# Pairing a minibinder with a bacterial Nbr1 FW domain protein

How does a small protein hold on to a strand edge lined with arginine and lysine, next to a loop of mostly small residues? Such a site offers backbone hydrogen bonds and charges, but water competes for both, and there are few large hydrophobic side chains to bury.

The target was a bacterial Nbr1 FW domain-containing protein: MKTIKAIALGLIVASTVASTPATTALAASKSLDAEFRRSDIRMPTTMKAGQKYDVVIKVKNSGDIRWQGRQFRMKGKIRRSPSGAPAQREELTPDVDLVSVVNTGEVWDCHFSVHAPTWTGHYELQYSMAEGNNEFGDKVDVDVDVVGK

The starting design was a 92-residue minibinder: MSEYIKVFKKAAELVEKGNVVELIYIASTGELYAFSKEADVLVSSKGGYYTEGADEIAKELIKYLDEKGADFVIVEIKNKADLENFIKSLEQ

Structure prediction before any mutation:
């Protein structure tokens, strides 16, 4: 019990890209933030095993730090896999580096390709923005059923 | 892989008894957990072993991992064949 609580104590993280932890304590903090909307997820809910699909996920810069540079990326994860599925990450959730500039209030149209795994079943995916390995803003859950050809 | 022996042994034991096991794999750190709600057991590759309130600990763990943005996946294991396929995939 207590060992898990100790892990939680490491979650106080200041925005790091445009600020230092100590210098803006009383001023408005600058933050990385991101907003997804359900309608902004253009991905099939059913995919044929092994097939390639072109998808679009739109995400709004809802923070007050501009996104610039390829350290910013859309990260995808498989949160749940079908029974017995392999541990390896599939090309269903590639990381996609930002190659443009997204100002505060602007939307990034993140276009990418995915390959449906060959292991059929129900997958629960999650997408978020990240700076390096530091995820920020909203997380959006996406369900995909992979079926045989 | 020697770090996962305890987790795999416990997962195998649980599925042999007819329990469903959830493996929680954290790709960024390589940590692995085996959890059975039915048996109220959670075992960790880092040596943790919980047999009372394991369901609450597992929920807190998943919540913490999600809040931290950890790259984790949950894989259901219903039988020995499922477990063997997962193990093989880690060896790749």
């Amino acid at each position: 019990m207590k060992t898990i609580k100790a892990i939680a104590l490491g979650l106080i993280v200041a925005s790091t890209v445009a600020s230092t932890p100590a210098t803006t304590a009383l001023a408005a903090s600058k933050s990385l933030d991101a907003e997804f909307r359900r309608s902004d997820i253009r991905m099939p809910t059913t995919m044929k095993a092994g097939q390639k699909y072109d998808v679009v996920i739109k995400v709004k810069n809802s923070g007050d730090i501009r996104w610039q540079g390829r350290q910013f990326r859309m990260k995808g994860k498989i949160r749940r896999s079908p029974s017995g599925a392999p541990a390896q990450r599939e090309e269903l959730t590639p990381d996609v580096d930002l190659v443009s500039v997204v100002n505060t209030g602007e939307v990034w149209d993140c276009h990418f390709s995915v390959h449906a795994p060959t292991w059929t079943g129900h997958y629960e995916l999650q997408y978020s923005m990240a700076e390096g390995n530091n995820e920020f803003g909203d997380k959006v859950d996406v369900d995909v059923d992979v079926v045989g050809k | 892989m020697s770090e996962y022996i305890k987790v795999f042994k416990k997962a195998a034991e649980l599925v042999e008894k007819g329990n469903v096991v959830e493996l929680i794999y954290i790709a960024s750190t390589g940590e692995l957990y085996a959890f059975s709600k039915e048996a109220d057991v959670l075992v960790s590759s880092k040596g943790g072993y919980y047999t009372e309130g394991a369901d609450e600990i597992a929920k807190e763990l998943i919540k913490y991992l999600d809040e931290k943005g950890a790259d984790f996946v949950i894989v259901e294991i219903k039988n020995k064949a499922d477990l063997e396929n997962f193990i093989k995939s880690l060896e790749q």

Every structure and outcome here is a computed estimate, and none was measured.

At the start, the binder's fifth strand paired with target R79, S81 and G84. Binder E22, D66 and D71 formed salt bridges with basic target residues, while the third helix lay along the target loop around A87. Each variant was built on, and compared with, the best design so far, called the template.

## 1. Positions 64 and 72

The first variant changed Y to E at position 64 and F to Y at position 72. Binder Y64 had no lasting partner, while F72 lay against target R79 and hydrogen-bonded to it through the backbone.

The variant underperformed in silico, and its placement on the target was uncertain. Either the new charge or the added hydroxyl could have been responsible.

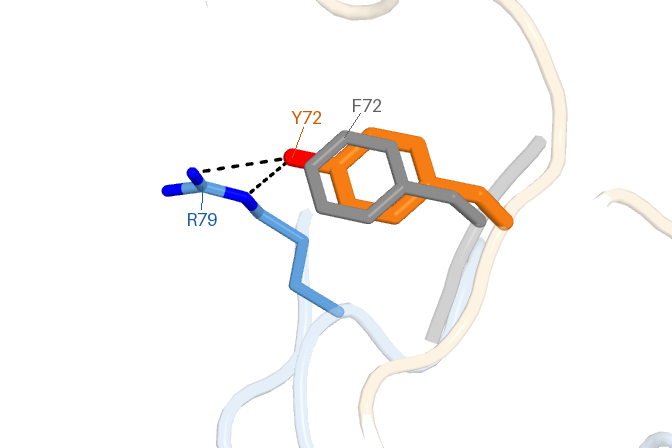
F to Y at position 72 beside target R79, with the old side chain gray, the new one orange and target residues blue. Throughout, dashed lines are the polar contacts of just the one model drawn; a bond that most other predictions lack is treated as absent in the text.

## 2. Position 72

Next came F to R at position 72 alone, replacing the ring beside target R79.

This was predicted to diminish binding sharply, and no reliable complex emerged. An aromatic face can rest against arginine, whereas a second positive charge would probably repel it.

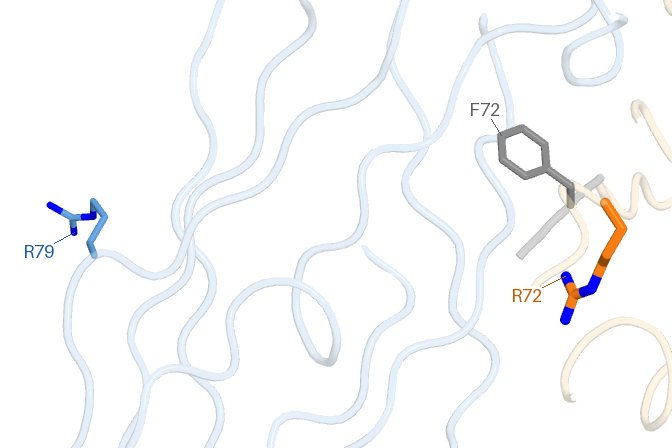
F to R at position 72, with target R79.

## 3. Positions 72 and 73

Here F to Q at position 72 accompanied V to W at position 73. The phenylalanine had touched target R79, and the valine I78 and R80.

The pair underperformed badly in silico, with no dependable pose. Losing the ring, crowding the strand with tryptophan, or both might explain it.

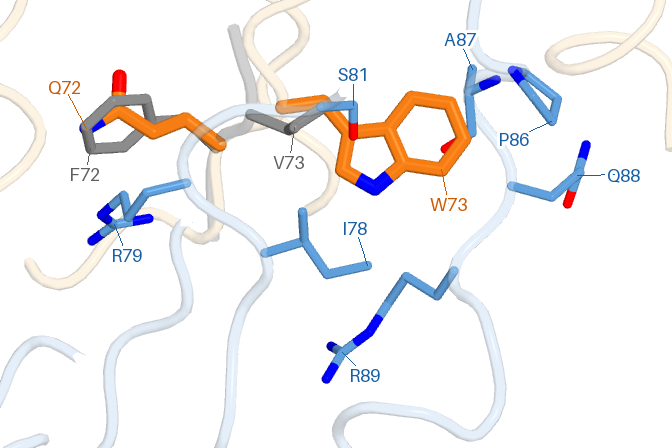
F to Q at position 72 and V to W at position 73, overlaid on the earlier pose near target I78, R79 and A87.

## 4. Positions 74 and 78

This variant combined I to Q at position 74 with K to I at position 78. Binder I74 paired its backbone with target R79 and S81 and leaned on R80; K78 touched S83.

Predicted binding fell steeply, and the docking was unresolved. Isoleucine favors strands more than glutamine does, so the pairing may have suffered, though neither substitution was tested alone.

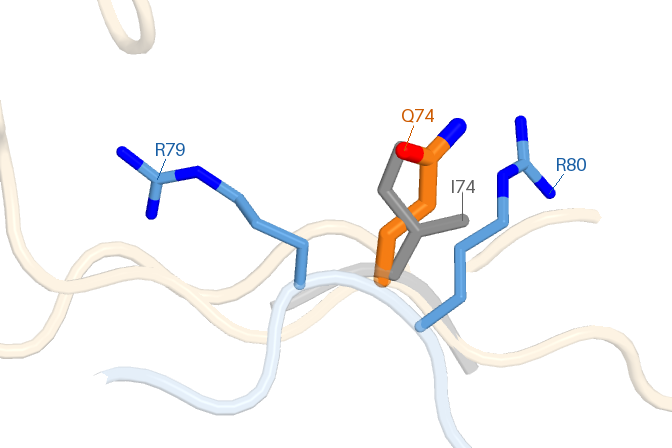
I to Q at position 74, overlaid on the earlier pose with target R79 and R80.

## 5. Positions 57, 69, 70 and 75

The substitutions were I to A at position 57, G to D at position 69, A to D at position 70 and V to I at position 75. In that order, the old residues touched target M1, grazed K77 and E135, made a backbone hydrogen bond to R79, and rested on G84 and A85.

The set was predicted to diminish binding greatly, leaving no trustworthy pose. Adding acids near a basic site was evidently no guarantee, but the cause could not be isolated.

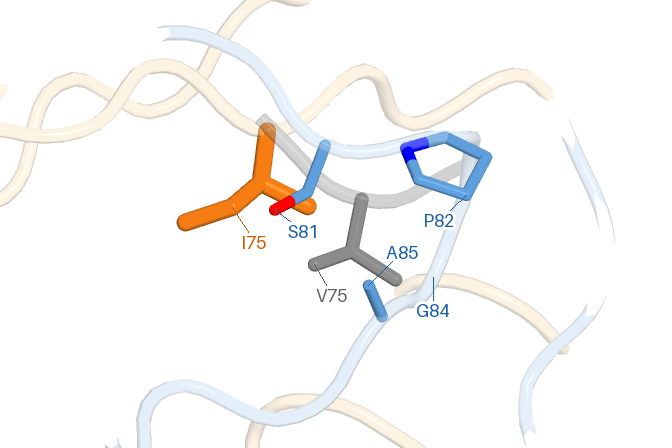
V to I at position 75, with target S81, P82, G84 and A85.

## 6. Position 72

With F to V at position 72, the side chain against target R79 shrank but stayed hydrophobic.

The variant fell far short of the template in silico and had no settled pose. Valine suits strands, so the missing feature was probably the broad aromatic face.

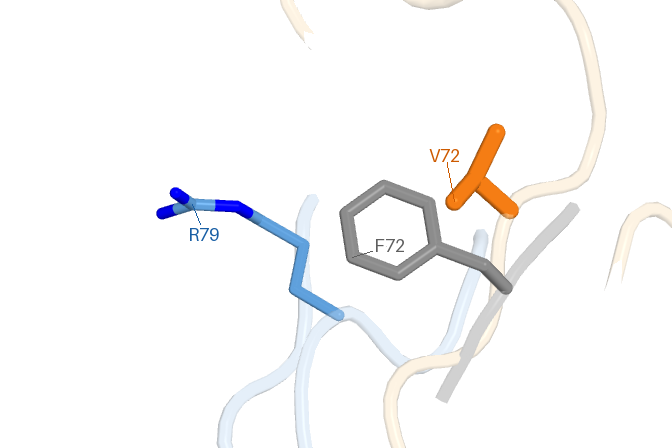
F to V at position 72, next to target R79.

## 7. Position 71

The substitution D to V at position 71 replaced a residue that touched target K77 and formed a salt bridge with R89.

It was predicted to diminish binding severely, and the complex could not be placed reliably. Valine cannot pair with arginine, and its branching may also have strained the binder's loop.

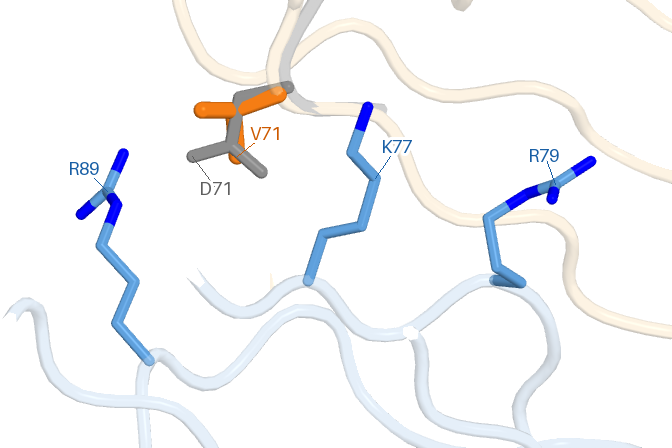
D to V at position 71, among target K77, R79 and R89.

## 8. Positions 64, 68, 70 and 76

This variant carried Y to Q at position 64, K to N at position 68, A to G at position 70 and E to Q at position 76. The first two had no regular partners. Binder A70 bonded through its backbone to target R79, while E76 touched S83 and paired with the G84 backbone.

Predicted binding was essentially unchanged, so the template stayed. Both backbone links survived, Q76 added a hydrogen bond to target S83, and Q64 brushed V13. Backbone contacts can presumably tolerate some side-chain variation.

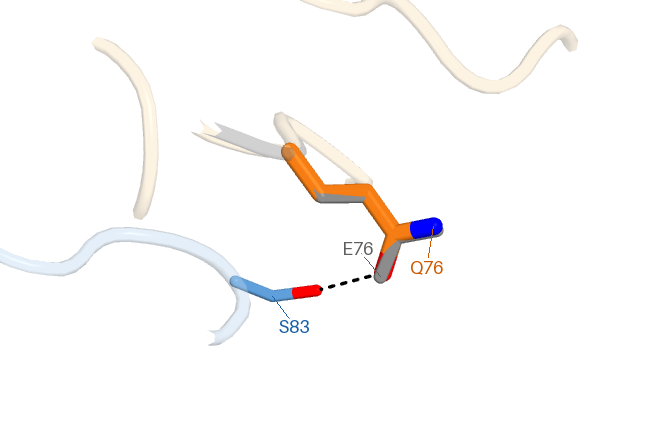
E to Q at position 76 near target S83, with the old binder overlaid on the new pose.

## 9. Position 57

Then came I to L at position 57, in the second helix, where isoleucine had touched target M1.

The variant outperformed in silico and became the template. The pose shifted, and L57 met I12 in the target's N-terminal helix. Leucine favors helices, and its different branching may have fitted this hydrophobic surface better.

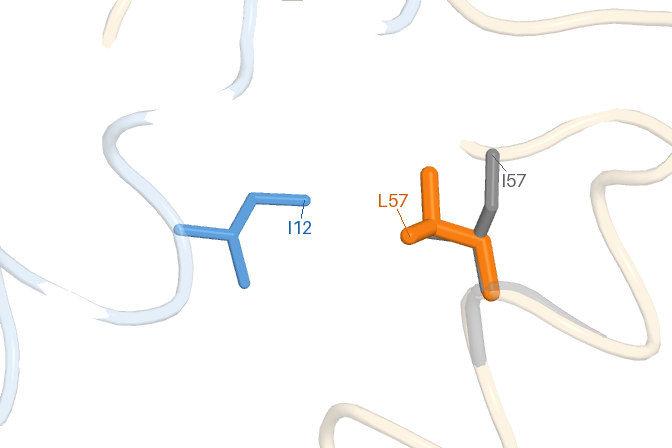
I to L at position 57 near target I12, with the old binder overlaid on the new pose.

## 10. Positions 66 and 82

Here D to S at position 66 joined D to Q at position 82. Binder D66 formed salt bridges with target R79 and K139 and a hydrogen bond with Q126; D82 sat against S83 and G84.

The pair was predicted to diminish binding heavily, and no credible pose remained. Losing negative charge beside a basic surface was a plausible cause, although the individual contributions were unknown.

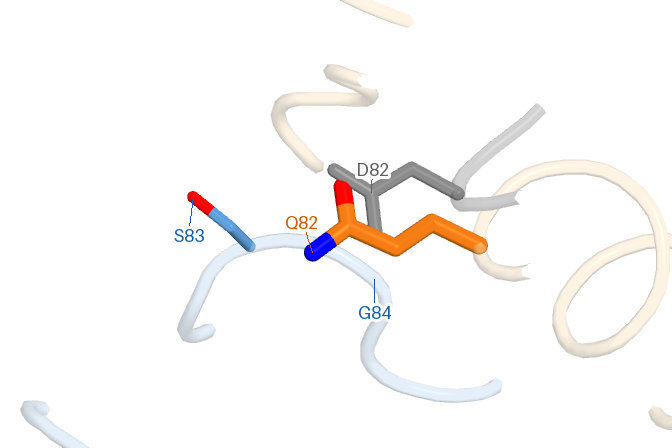
D to Q at position 82, with target S83 and G84.

## 11. Positions 69 and 73

This variant paired G to Y at position 69 with V to L at position 73. The glycine only skimmed target E135, and the valine touched I78.

Together they were predicted to boost binding, and both were carried forward. Y69 lay against target E135, F136 and K139, and hydrogen-bonded to the G137 backbone and, through its own backbone, to K77. L73 reached I78, R80 and A87. Binder A70 switched its backbone bond from R79 to K77, and D66 settled against K139. Both larger side chains probably filled unused space, though their shares could not be separated.

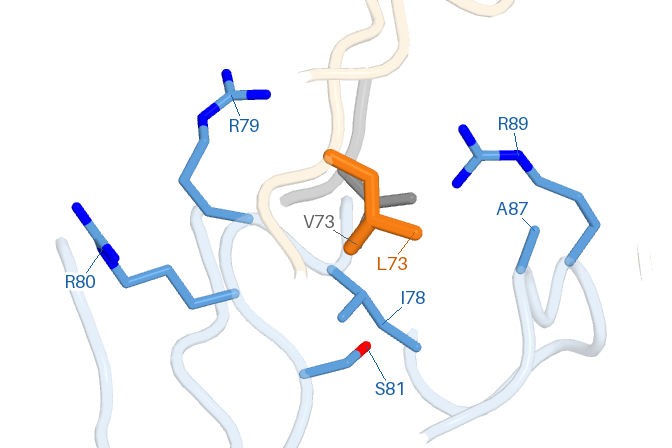
V to L at position 73, with target I78, R80, A87 and their neighbors.

## 12. Positions 73 and 82

Next were L to I at position 73 and D to G at position 82. The leucine contacted target I78, R80 and A87; the aspartate hydrogen-bonded to S83 and touched G84.

The variant underperformed by a wide margin in silico, without a convincing pose. Since the similarly branched valine had been workable at 73, suspicion leaned toward glycine, which removes a bonding side chain and can loosen a helix.

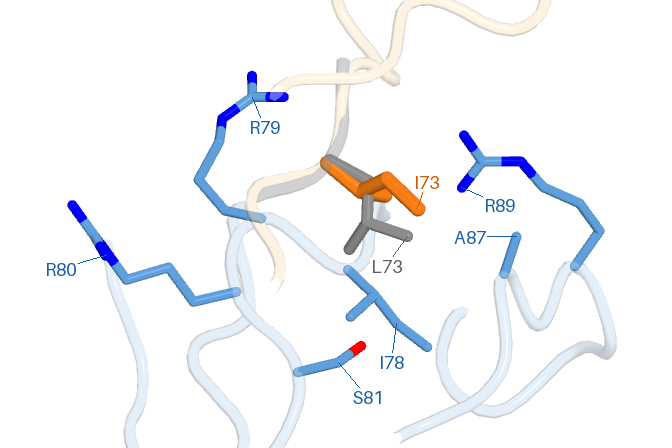
L to I at position 73, overlaid on the earlier pose near target I78, R80 and A87.

## 13. Position 28

The substitution S to D at position 28 altered a loop residue with no persistent target contact.

It performed on par with the template in silico and was set aside. D28 found no partner either. Elsewhere, binder A70 regained its bond to target R79 and S89 touched A87, without apparent benefit.

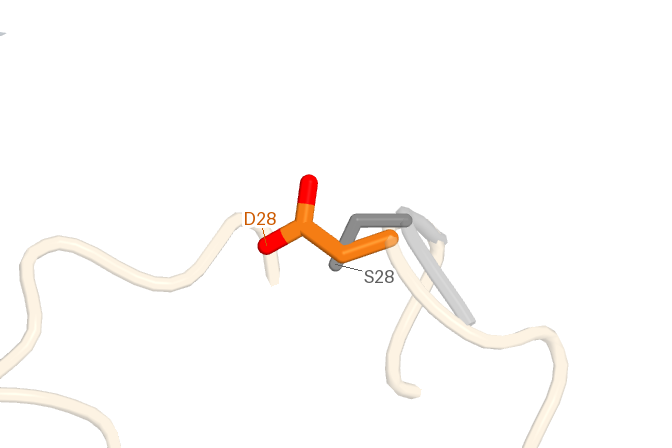
S to D at position 28, with the old binder overlaid on the new pose and no target residue close enough to draw.

## 14. Positions 5, 14, 26 and 28

This variant combined I to L at position 5, L to I at position 14, I to L at position 26 and S to D at position 28. None of the old residues consistently touched the target.

The combination outperformed in silico and became the template. The new residues also stayed off the interface, but binder E52 gained a salt bridge with target K5. Because D28 alone had been neutral, the hydrophobic swaps may have adjusted the fold; direct contacts did not explain the gain.

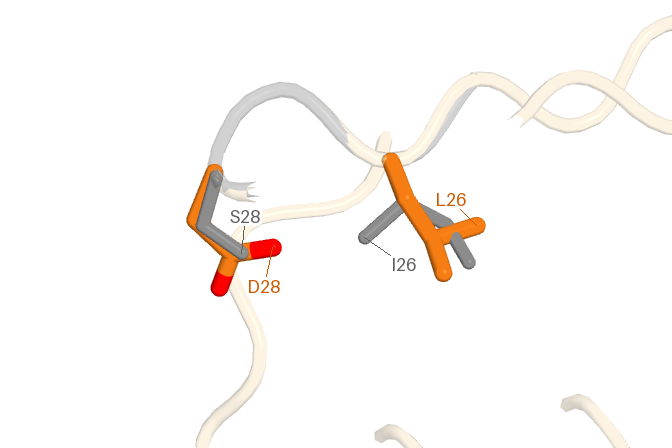
I to L at position 26 and S to D at position 28, with the old binder overlaid on the new pose and no target residue within drawing range.

## 15. Position 72

Now F to Y at position 72 was tried alone, again at the ring against target R79.

It was predicted to diminish binding, and the template stayed. Y72 kept both the side-chain contact and the backbone bond. However, binder E52 lost its bridge to target K5, and D66 lost its Q126 hydrogen bond and its close contact with K139. The hydroxyl perhaps nudged the wider interface out of alignment.

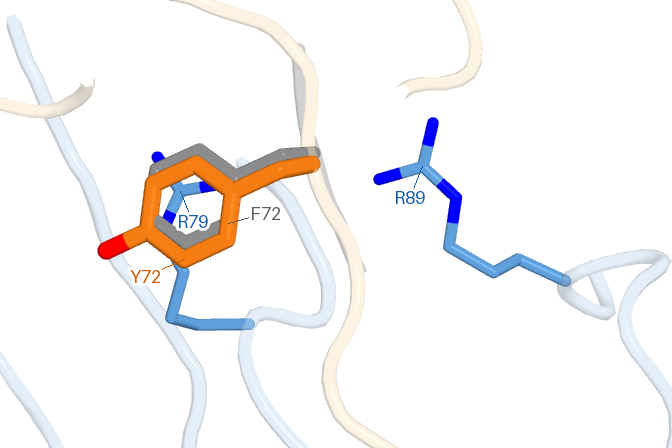
F to Y at position 72, with target R79 and R89.

## 16. Positions 50, 68, 76 and 89

The substitutions were Y to L at position 50, K to L at position 68, E to D at position 76 and S to D at position 89. Binder Y50 rested on target K5 and A8, and K68 had no stable partner. E76 bonded to S83 and G84, while S89 touched P86 and bonded to A87 and Q88.

The variant underperformed drastically in silico, with its pose undetermined. Several contacts were disturbed at once, so no single cause stood out.

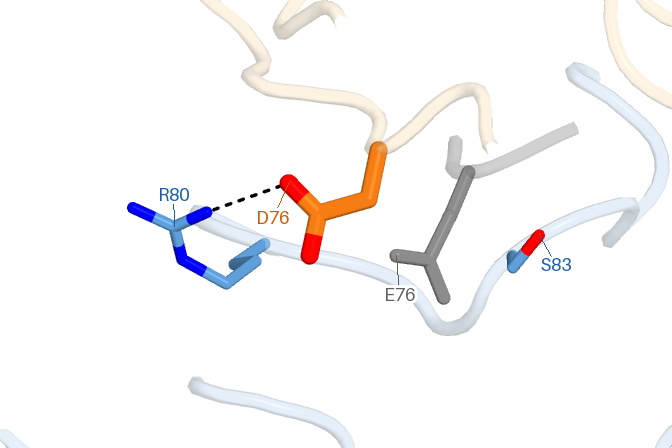
E to D at position 76, with target R80 and S83.

## What this target wants

The best design was variant 14, which retained the substitutions from variants 9 and 11: MSEYLKVFKKAAEIVEKGNVVELIYLADTGELYAFSKEADVLVSSKGGYYTEGADELAKELIKYLDEKYADFLIVEIKNKADLENFIKSLEQ

It far outperformed the start in silico, with a confidently modelled interface.

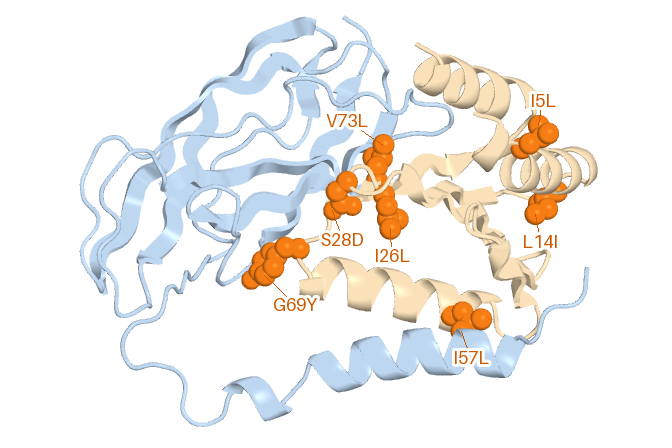
The final complex, with the target pale blue, the binder pale orange and side chains that differ from the start as orange spheres.

The predictions favored an interface built on binder positions 72 to 76, with backbone bonds to target R79, S81 and G84. Position 72 did best with phenylalanine against R79, and the strand continued with hydrophobic L73, I74 and V75. Tyrosine at 69 and leucine at 73, as a pair, broadened the contact. Leucine at 57, finally resting on target L9, joined Y50 and E52 along the target's N-terminal helix.

Around this core, the predictions favored acidic residues with specific partners: binder D71 for target R89 and, less directly tested, E22 for R80, D66 for Q126 and K139, and D82 for S83. They argued against arginine, valine or even tyrosine at 72, and against valine at 71. Combinations that removed D66 or D82, or put glutamine at 74, were also best avoided, although those substitutions were never isolated.